The target was a YhcG N-terminal domain-containing protein.

Target sequence: MRRPEEQAATIQERFEAFHRLNPWVLGALESLTSDYLGHGAKRVGIGMLFEVLRWRYVAATAGDDFRLNNNFRSRYVRLLIERHPQWASAFEVRALRTD

Starting nanobody (VHH), numbered sequentially along the chain: EVQLVESGGGVVQPGGSLRLSCAASGFTLSDYIMYWYRQAAGIERELIASIINQGFTWYVDSVKGRFTISRDNSENTMYLQMNSLRAEDTGLYYCARRKGRTFPPFGARIEDFLYWGQGTLVTVSS

Predicted complex (target, then binder):
Amino acid sequence: MRRPEEQAATIQERFEAFHRLNPWVLGALESLTSDYLGHGAKRVGIGMLFEVLRWRYVAATAGDDFRLNNNFRSRYVRLLIERHPQWASAFEVRALRTD
Amino acid sequence: EVQLVESGGGVVQPGGSLRLSCAASGFTLSDYIMYWYRQAAGIERELIASIINQGFTWYVDSVKGRFTISRDNSENTMYLQMNSLRAEDTGLYYCARRKGRTFPPFGARIEDFLYWGQGTLVTVSS
């Protein structure tokens, strides 16, 4: 039997609603990723990109209750890699090494 | 009393241009993320552009390079400049603003969490 609290949106459902209303976020993350790697970096962290994006838009949304939710980080990494498969190795995926 | 009033629609030949306006009242337009949607007959409303500020704009792929969203904060008005119009651009064009909460509840329609204008009709035909 479902309880009322079990009807609350999952993180995935909240992400999908957020992304439908804010498709520009993925576009901004694409631009930031491209710029950062274009300067010769081999790796990029989604957490850093989120902080840069927060910095750039804070003034532009002063009246809006828009907030970028850290729980969406892995979902954005998945979307970025889906659109840019060549970036898979650049995002924080640890490779296990054997000697 | 949030109000949004679109204007500037009309009939135009393919390849032509139109500039749509969205006059806002009851709030300061520059404090909000603003949207343009369009709706062709028999289709759900499609988000086509958004503006956060002059440096953060987004466009759906079908209009990139042809449409430009902008705002004039002194007139509390948002614009959509539409160039190189095509028959598939025909439809009702709406401006929209979020109702203030970041996320719709589970199962909610997105349309219920936006304030809408009445729409302005754009017809692209010979």

Nothing was measured in the laboratory, and all structures and outcomes were computational predictions.

Trial 1 combined I52F in CDR2 with T102R and L114S in CDR3. Carrying these, the binder was predicted to attach about as firmly as the starting design, which remained the current lead. In a shifted pose, F52 lay against target W24 as I52 had, and S114 gave up a marginal contact with target L21. R102 reached target D65 and R67, where attraction to one may have been offset by repulsion from the other.

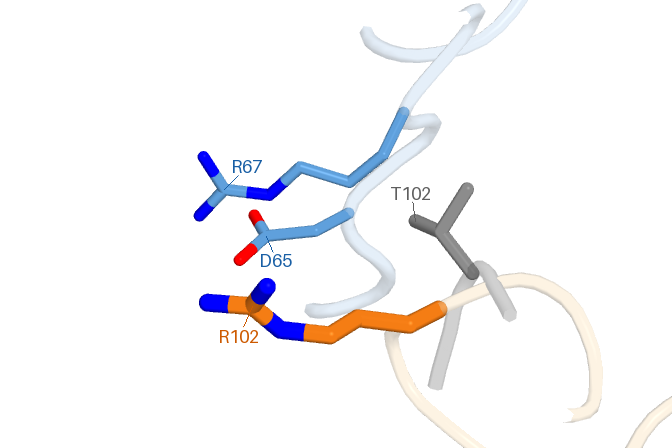
T102R beside target D65 and R67, with the old binder laid onto the new pose (old side chain gray, new one orange, target residues blue). In every panel, a dashed line is a polar contact in that particular model; the text follows the consensus of the predictions, so the two can differ.

Trial 2 introduced R98P in CDR3. In this variant, the predicted bond with the target was far weaker than in the current lead. R98 had formed a salt bridge with target D64 and rested against target F66. The variant could not be placed reliably, but proline lacks the charge and restricts the backbone, and either could have contributed.

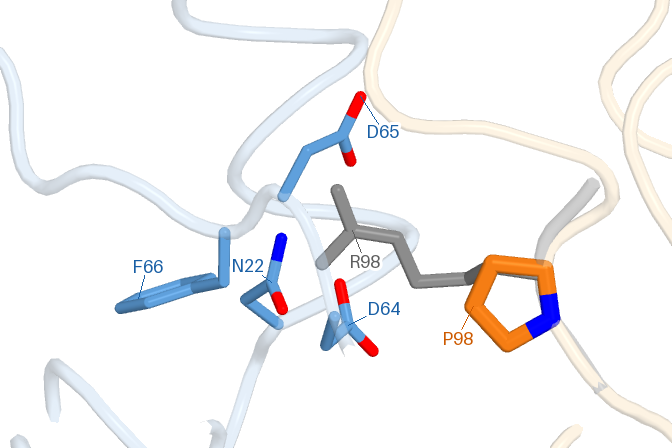
R98P laid onto the earlier design's pose, with target N22, D64, D65 and F66.

Trial 3 tested R98K at the same site. This form was predicted to grip the target less tightly than the current lead, and its pose was also uncertain. Since lysine keeps the positive charge, the result suggested that arginine's reach or its flat, hydrogen-bonding guanidinium group also mattered near target D64 and F66.

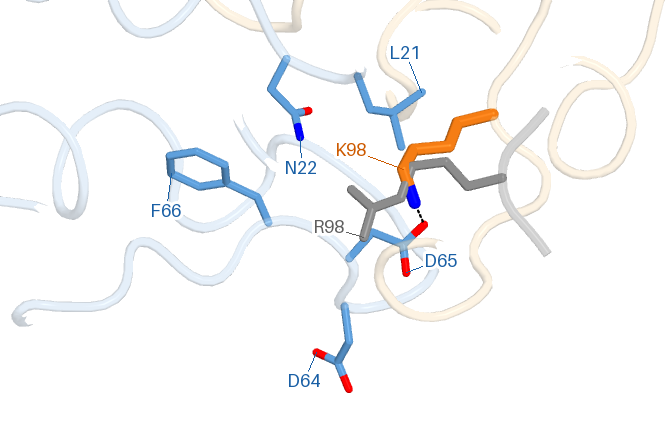
R98K with target L21, N22, D64, D65 and F66.

Trial 4 made the CDR1 substitution D31T. Its predicted effect on binding was an improvement, and the variant became the current lead. D31 had formed backbone-to-backbone hydrogen bonds with target G63 and D64, whereas T31 formed them with target A62 and G63 and also packed against A62. Binder Y32 gained hydrogen bonds to the backbone of target A60 and G63, and binder F56 reached target L53. Replacing a negative charge near target D64 with a small neutral side chain plausibly let CDR1 settle more closely.

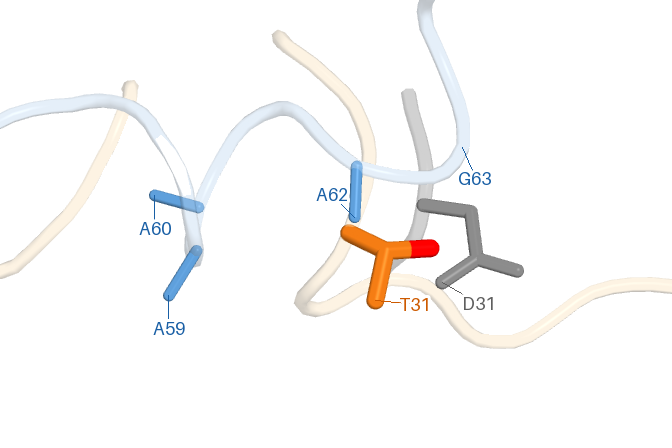
D31T with target A59, A60, A62 and G63.

Trial 5 changed all three loops with Y32N, I52L and F103H. With these substitutions, the binder was expected to attach less firmly than the current lead. N32 kept none of the tyrosine's contacts with target A60, G63 and D64. H103 retained target F18 but lost L21 and F66, while L52 still met target W24 and Y57. The contacts pointed to the two aromatic replacements, although neither was tested alone.

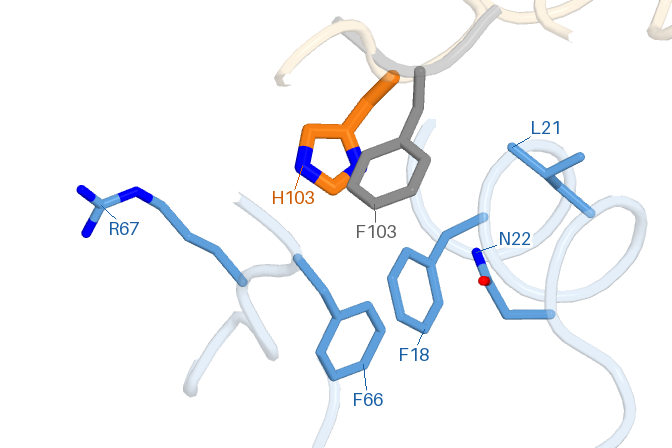
F103H with target F18, L21, N22, F66 and R67.

Trial 6 combined S30I and Y32V in CDR1 with I52P in CDR2. The modelled association was far weaker than in the current lead, and no dependable pose emerged. Valine may have been too small to replace binder Y32 against target G63 and D64, and proline may have distorted CDR2 beside target W24 and Y57.

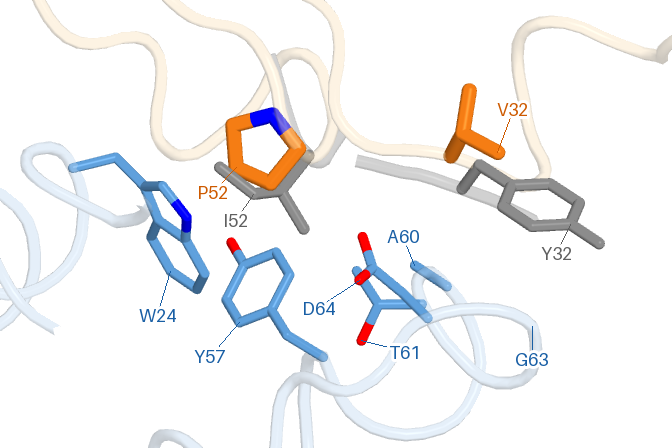
Y32V and I52P with target W24, Y57, A60, T61, G63 and D64.

Trial 7 placed a charge in each loop with S30E, S50K and P104E. This form was predicted to grip far less tightly than the current lead. The original residues had only grazed the target: S30 at target A59 and A60, S50 at target W24, and P104 at target A17, R20 and L21. Charges may have suited these largely nonpolar surroundings poorly, but there was no reliable pose to confirm this.

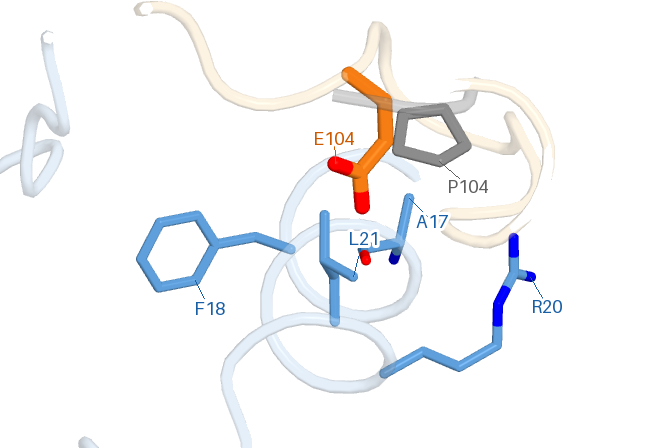
P104E laid onto the earlier design's pose, with target A17, F18, R20 and L21.

Trial 8 tested I110L in CDR3. Judged against the current lead, its computed effect on binding was a reduction. Leucine packed against target L21 as isoleucine had, but binder F56 lost target L53 and binder F103 lost target F66. Moving the side chain's branch point may have altered how the rest of the interface was seated.

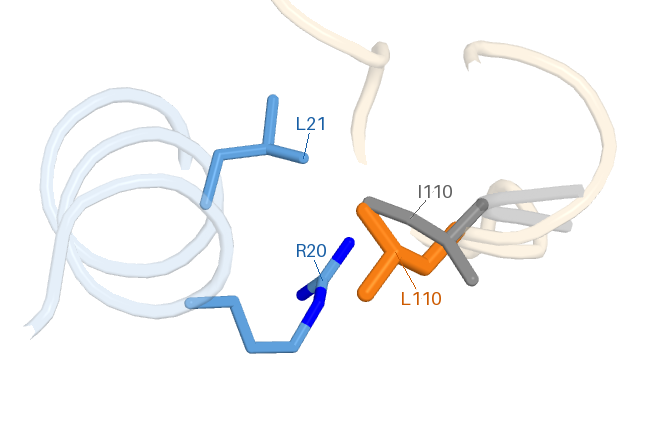
I110L with target R20 and L21.

Trial 9 introduced S30T in CDR1. Carrying it, the binder was predicted to attach less firmly than the current lead. Threonine keeps the hydroxyl and adds a methyl group, and both residues only brushed target A59 and A60, so the contacts did not explain the loss.

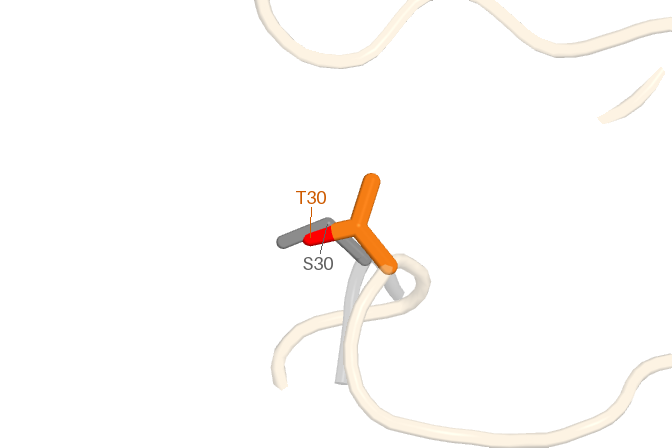
S30T, with no target residue close enough to be drawn.

Trial 10 tested S30V. In this variant, the predicted bond was weaker than in the current lead. V30 only skimmed target A60, while binder Y32 lost its hydrogen bonds to target A60 and G63, and binder F103 lost target F66. Together with S30T, this suggested that branching close to the backbone at position 30 disturbed CDR1.

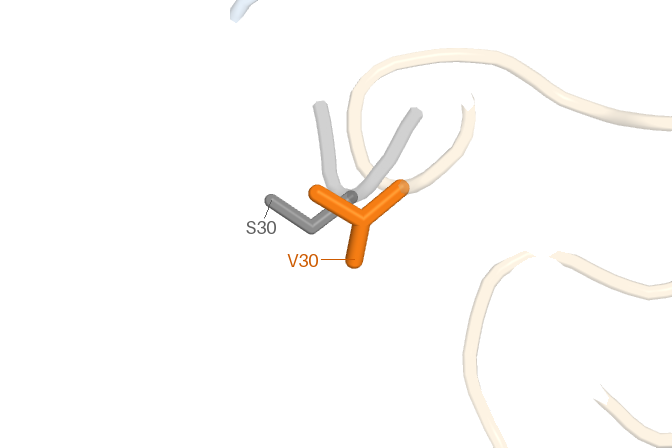
S30V, with no target residue near enough to show.

Trial 11 combined F106K, I110L and F113Y in CDR3. This form was predicted to grip the target far more tightly and became the current lead, with D31T retained. The contacts offered no clear reason. K106 gave up the phenylalanine's packing against target E13 and E16, L110 only grazed target R20 and L21, and position 113 had no stable contact before or after. Binder F103 also lost target F66. Lysine might have complemented the two target glutamates at a distance, but no variant isolated it. Because I110L alone had been unfavorable, the gain presumably came from the other substitutions or from the combination.

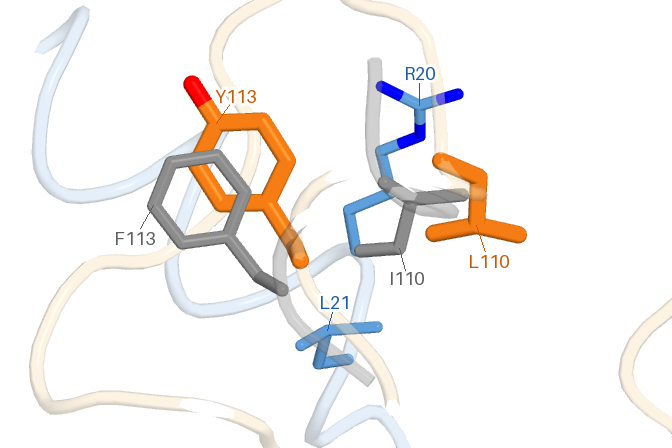
I110L and F113Y with target R20 and L21.

Trial 12 joined I52T in CDR2 with R101F and L110Y in CDR3. Against the current lead, the predicted effect on binding was a large reduction, and the pose was unresolved. The substitutions put a polar group where I52 had met target W24 and Y57, removed the charge that paired R101 with target D65, and added bulk near target R20 and L21. Any of these could have contributed.

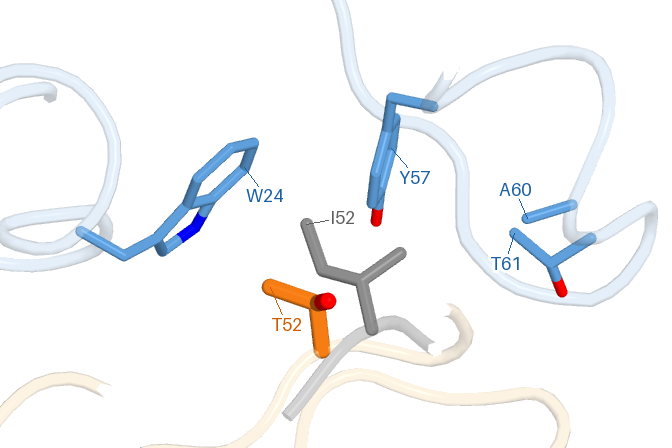
I52T with target W24, Y57, A60 and T61.

Trial 13 introduced S30D in CDR1. With it, the binder was expected to attach about as firmly as the current lead, and the substitution was not kept. Aspartate, like serine, made only glancing contact with target A60, consistent with room for a small polar residue at this edge.

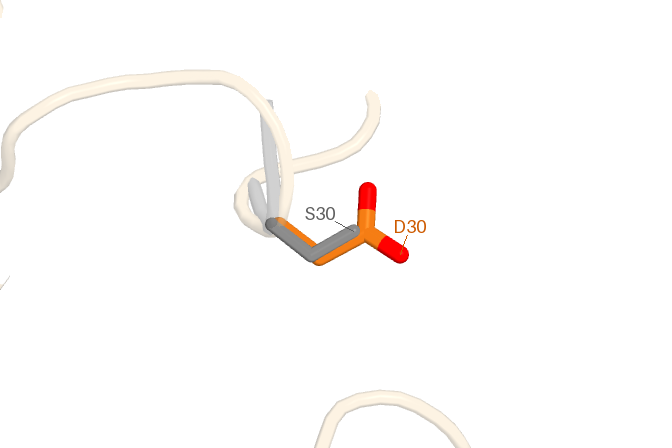
S30D, with no target residue within drawing range.

Trial 14 combined S30M and Y35F in CDR1 with G107A in CDR3. The computed association was weaker than in the current lead. Lacking the hydroxyl, F35 lost the hydrogen bond to the backbone of target L21. The pose shifted, and binder T31 and I33 lost their backbone hydrogen bonds to target D64. Positions 30 and 107 had made little contact, so Y35F was a plausible but unproven cause.

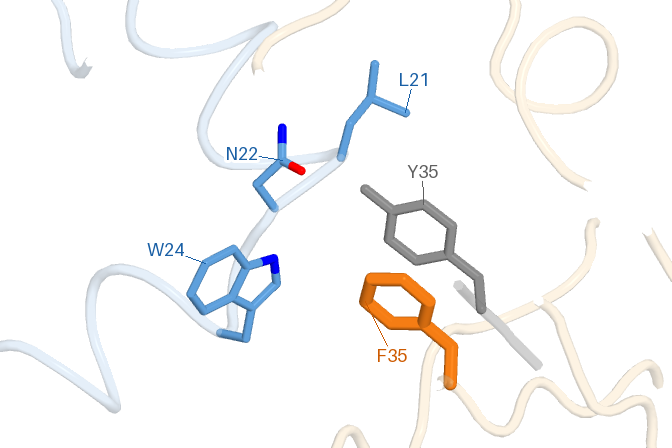
Y35F with target L21, N22 and W24.

Trial 15 made one substitution per loop: S30K, W58M and P105E. This form was predicted to grip far less tightly than the current lead. M58 kept target W24 but exchanged target P23 for G27, and E105 lost the backbone hydrogen bond to target R20. K30 stayed peripheral, although CDR1 lost backbone bonds to target A62 and D64. New contacts with target N22 and L21, from binder R98 and Y113 respectively, apparently did not compensate.

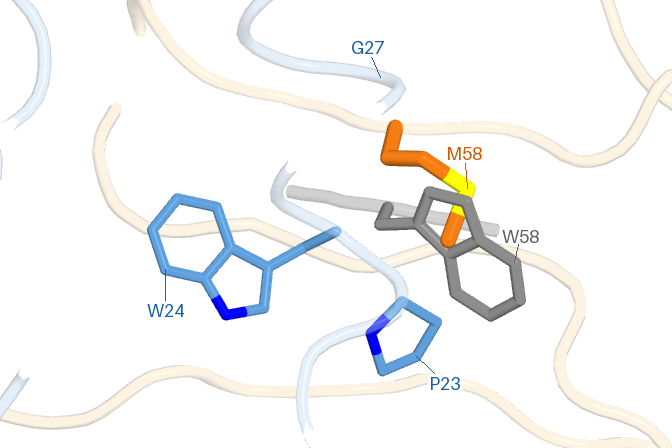
W58M with target P23, W24 and G27.

Trial 16 combined Y32L in CDR1 with R98G and P105A in CDR3. Relative to the current lead, the modelled effect on binding was a large reduction. In a shifted pose, L32 only brushed target G63 and D64, G98 had no salt bridge to target D64, and A105 no longer bonded to target R20. Losing several anchors together probably outweighed the new packing of binder P104 and L110 against target A17 and R20, respectively.

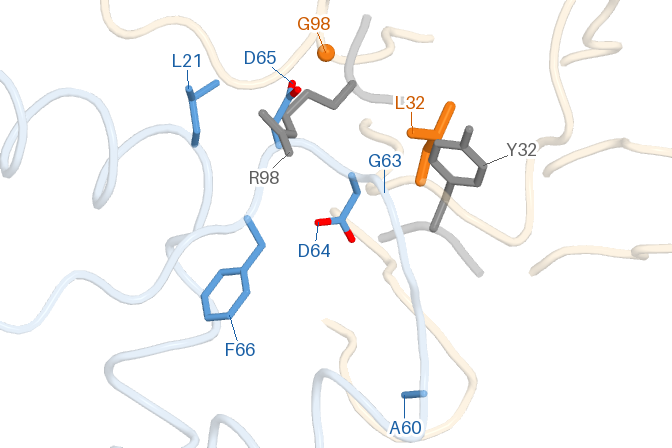
Y32L and R98G with target L21, A60, G63, D64, D65 and F66.

Trial 17 tested P104M in CDR3. Carrying it, the binder was predicted to attach less firmly than the current lead. Proline had nestled against target R20 and L21, whereas methionine only grazed target A17 and R20. The salt bridge between binder R101 and target D65 also disappeared, suggesting that the rigid proline ring had helped to hold the loop in shape.

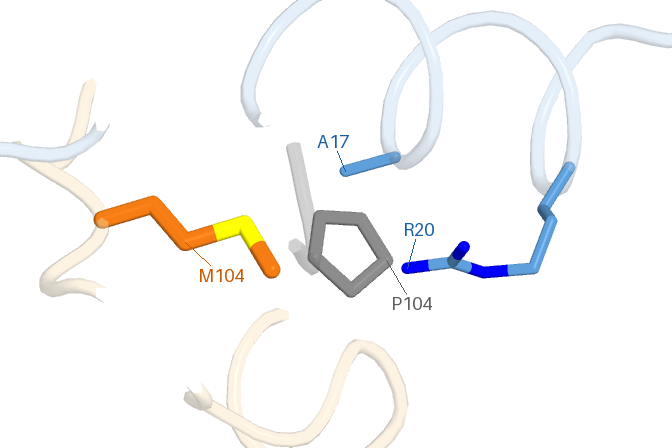
P104M with target A17 and R20, the old binder laid onto the new pose.

Trial 18 altered each loop with T31Y, F56T and P104A. In this variant, the predicted bond was far weaker than in the current lead. Y31 kept the backbone hydrogen bond to target G63 but lost those to A62 and D64. T56 met target Y57 in place of W24, L53 and R56, and A104 made no stable contact. The pattern suggested too much bulk at position 31 and too little nonpolar surface at 56 and 104.

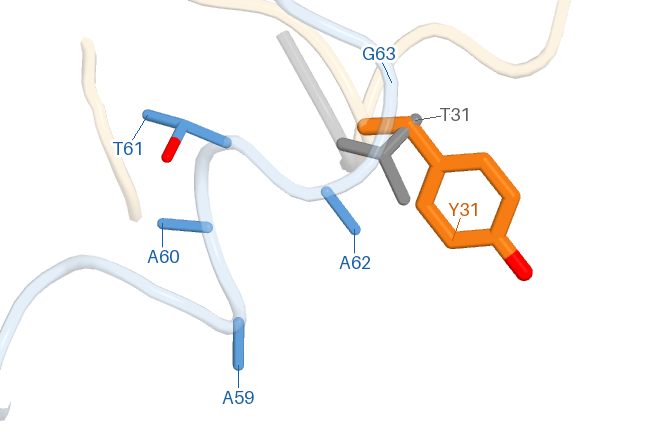
T31Y with target A59, A60, T61, A62 and G63.

Trial 19 combined Y32M in CDR1 with F103Q and P105F in CDR3. This form was expected to grip far less tightly than the current lead. M32 still lay against target G63 and D64, but without the tyrosine's hydrogen bonds, and its neighbors lost backbone bonds too. Polar Q103 left the hydrophobic patch of target A17, F18 and L21, and F105 lost the bond to target R20. Both loops therefore seemed to have loosened.

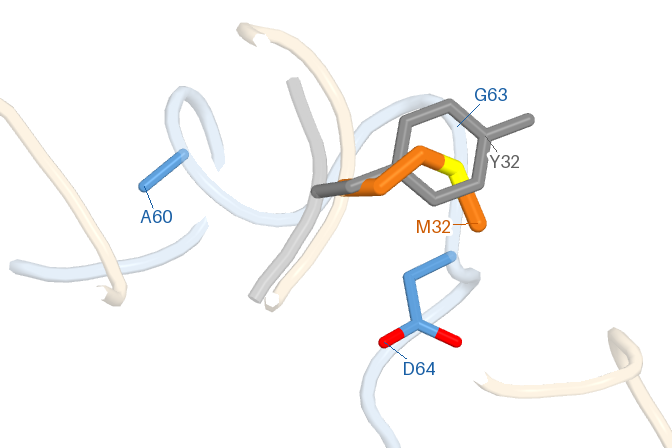
Y32M with target A60, G63 and D64.

The best design overall came from trial 11 and carried D31T, F106K, I110L and F113Y. It was predicted to bind far better than the starting design, with moderate confidence in the modelled interface.

Final sequence: EVQLVESGGGVVQPGGSLRLSCAASGFTLSTYIMYWYRQAAGIERELIASIINQGFTWYVDSVKGRFTISRDNSENTMYLQMNSLRAEDTGLYYCARRKGRTFPPKGARLEDYLYWGQGTLVTVSS

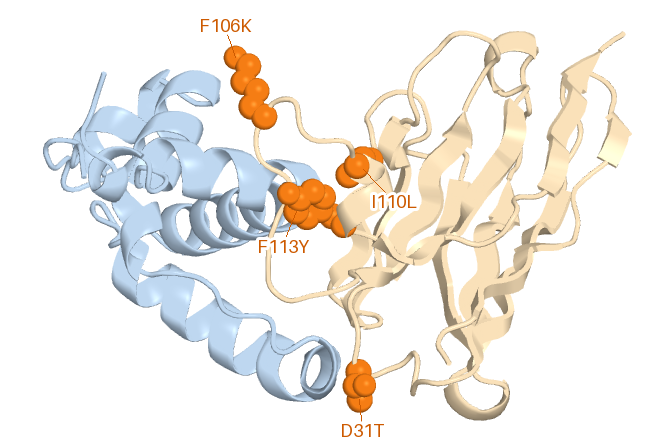
The final complex, with the target pale blue, the binder pale orange and the side chains that differ from the start as orange spheres.

Overall, the predictions favored a binder whose CDR1 backbone paired with the target from A60 to D64, with a small neutral threonine at 31, tyrosine at 32 and isoleucine at 33. They also favored arginines at 98 and 101 opposite target D64 and D65. Hydrophobic I52, F56 and W58 in CDR2 gathered around target W24, while binder F103 and P104 covered the target from A17 to L21. The hydroxyl of binder Y35 and the backbone of P105 added hydrogen bonds to target L21 and R20, respectively. Among these positions, single substitutions supported T31, R98 and P104, and the rest were inferred from contacts and combined changes. Binder K106, L110 and Y113 were favored only as a set.

The predictions argued against replacing binder R98, even with lysine, against threonine or valine at 30, and against giving up the proline at 104. They also disfavored new prolines at 52 or 98 and the loss of the aromatic side chains at 32, 56, 58 and 103, although all of these except R98P were tested only alongside other substitutions.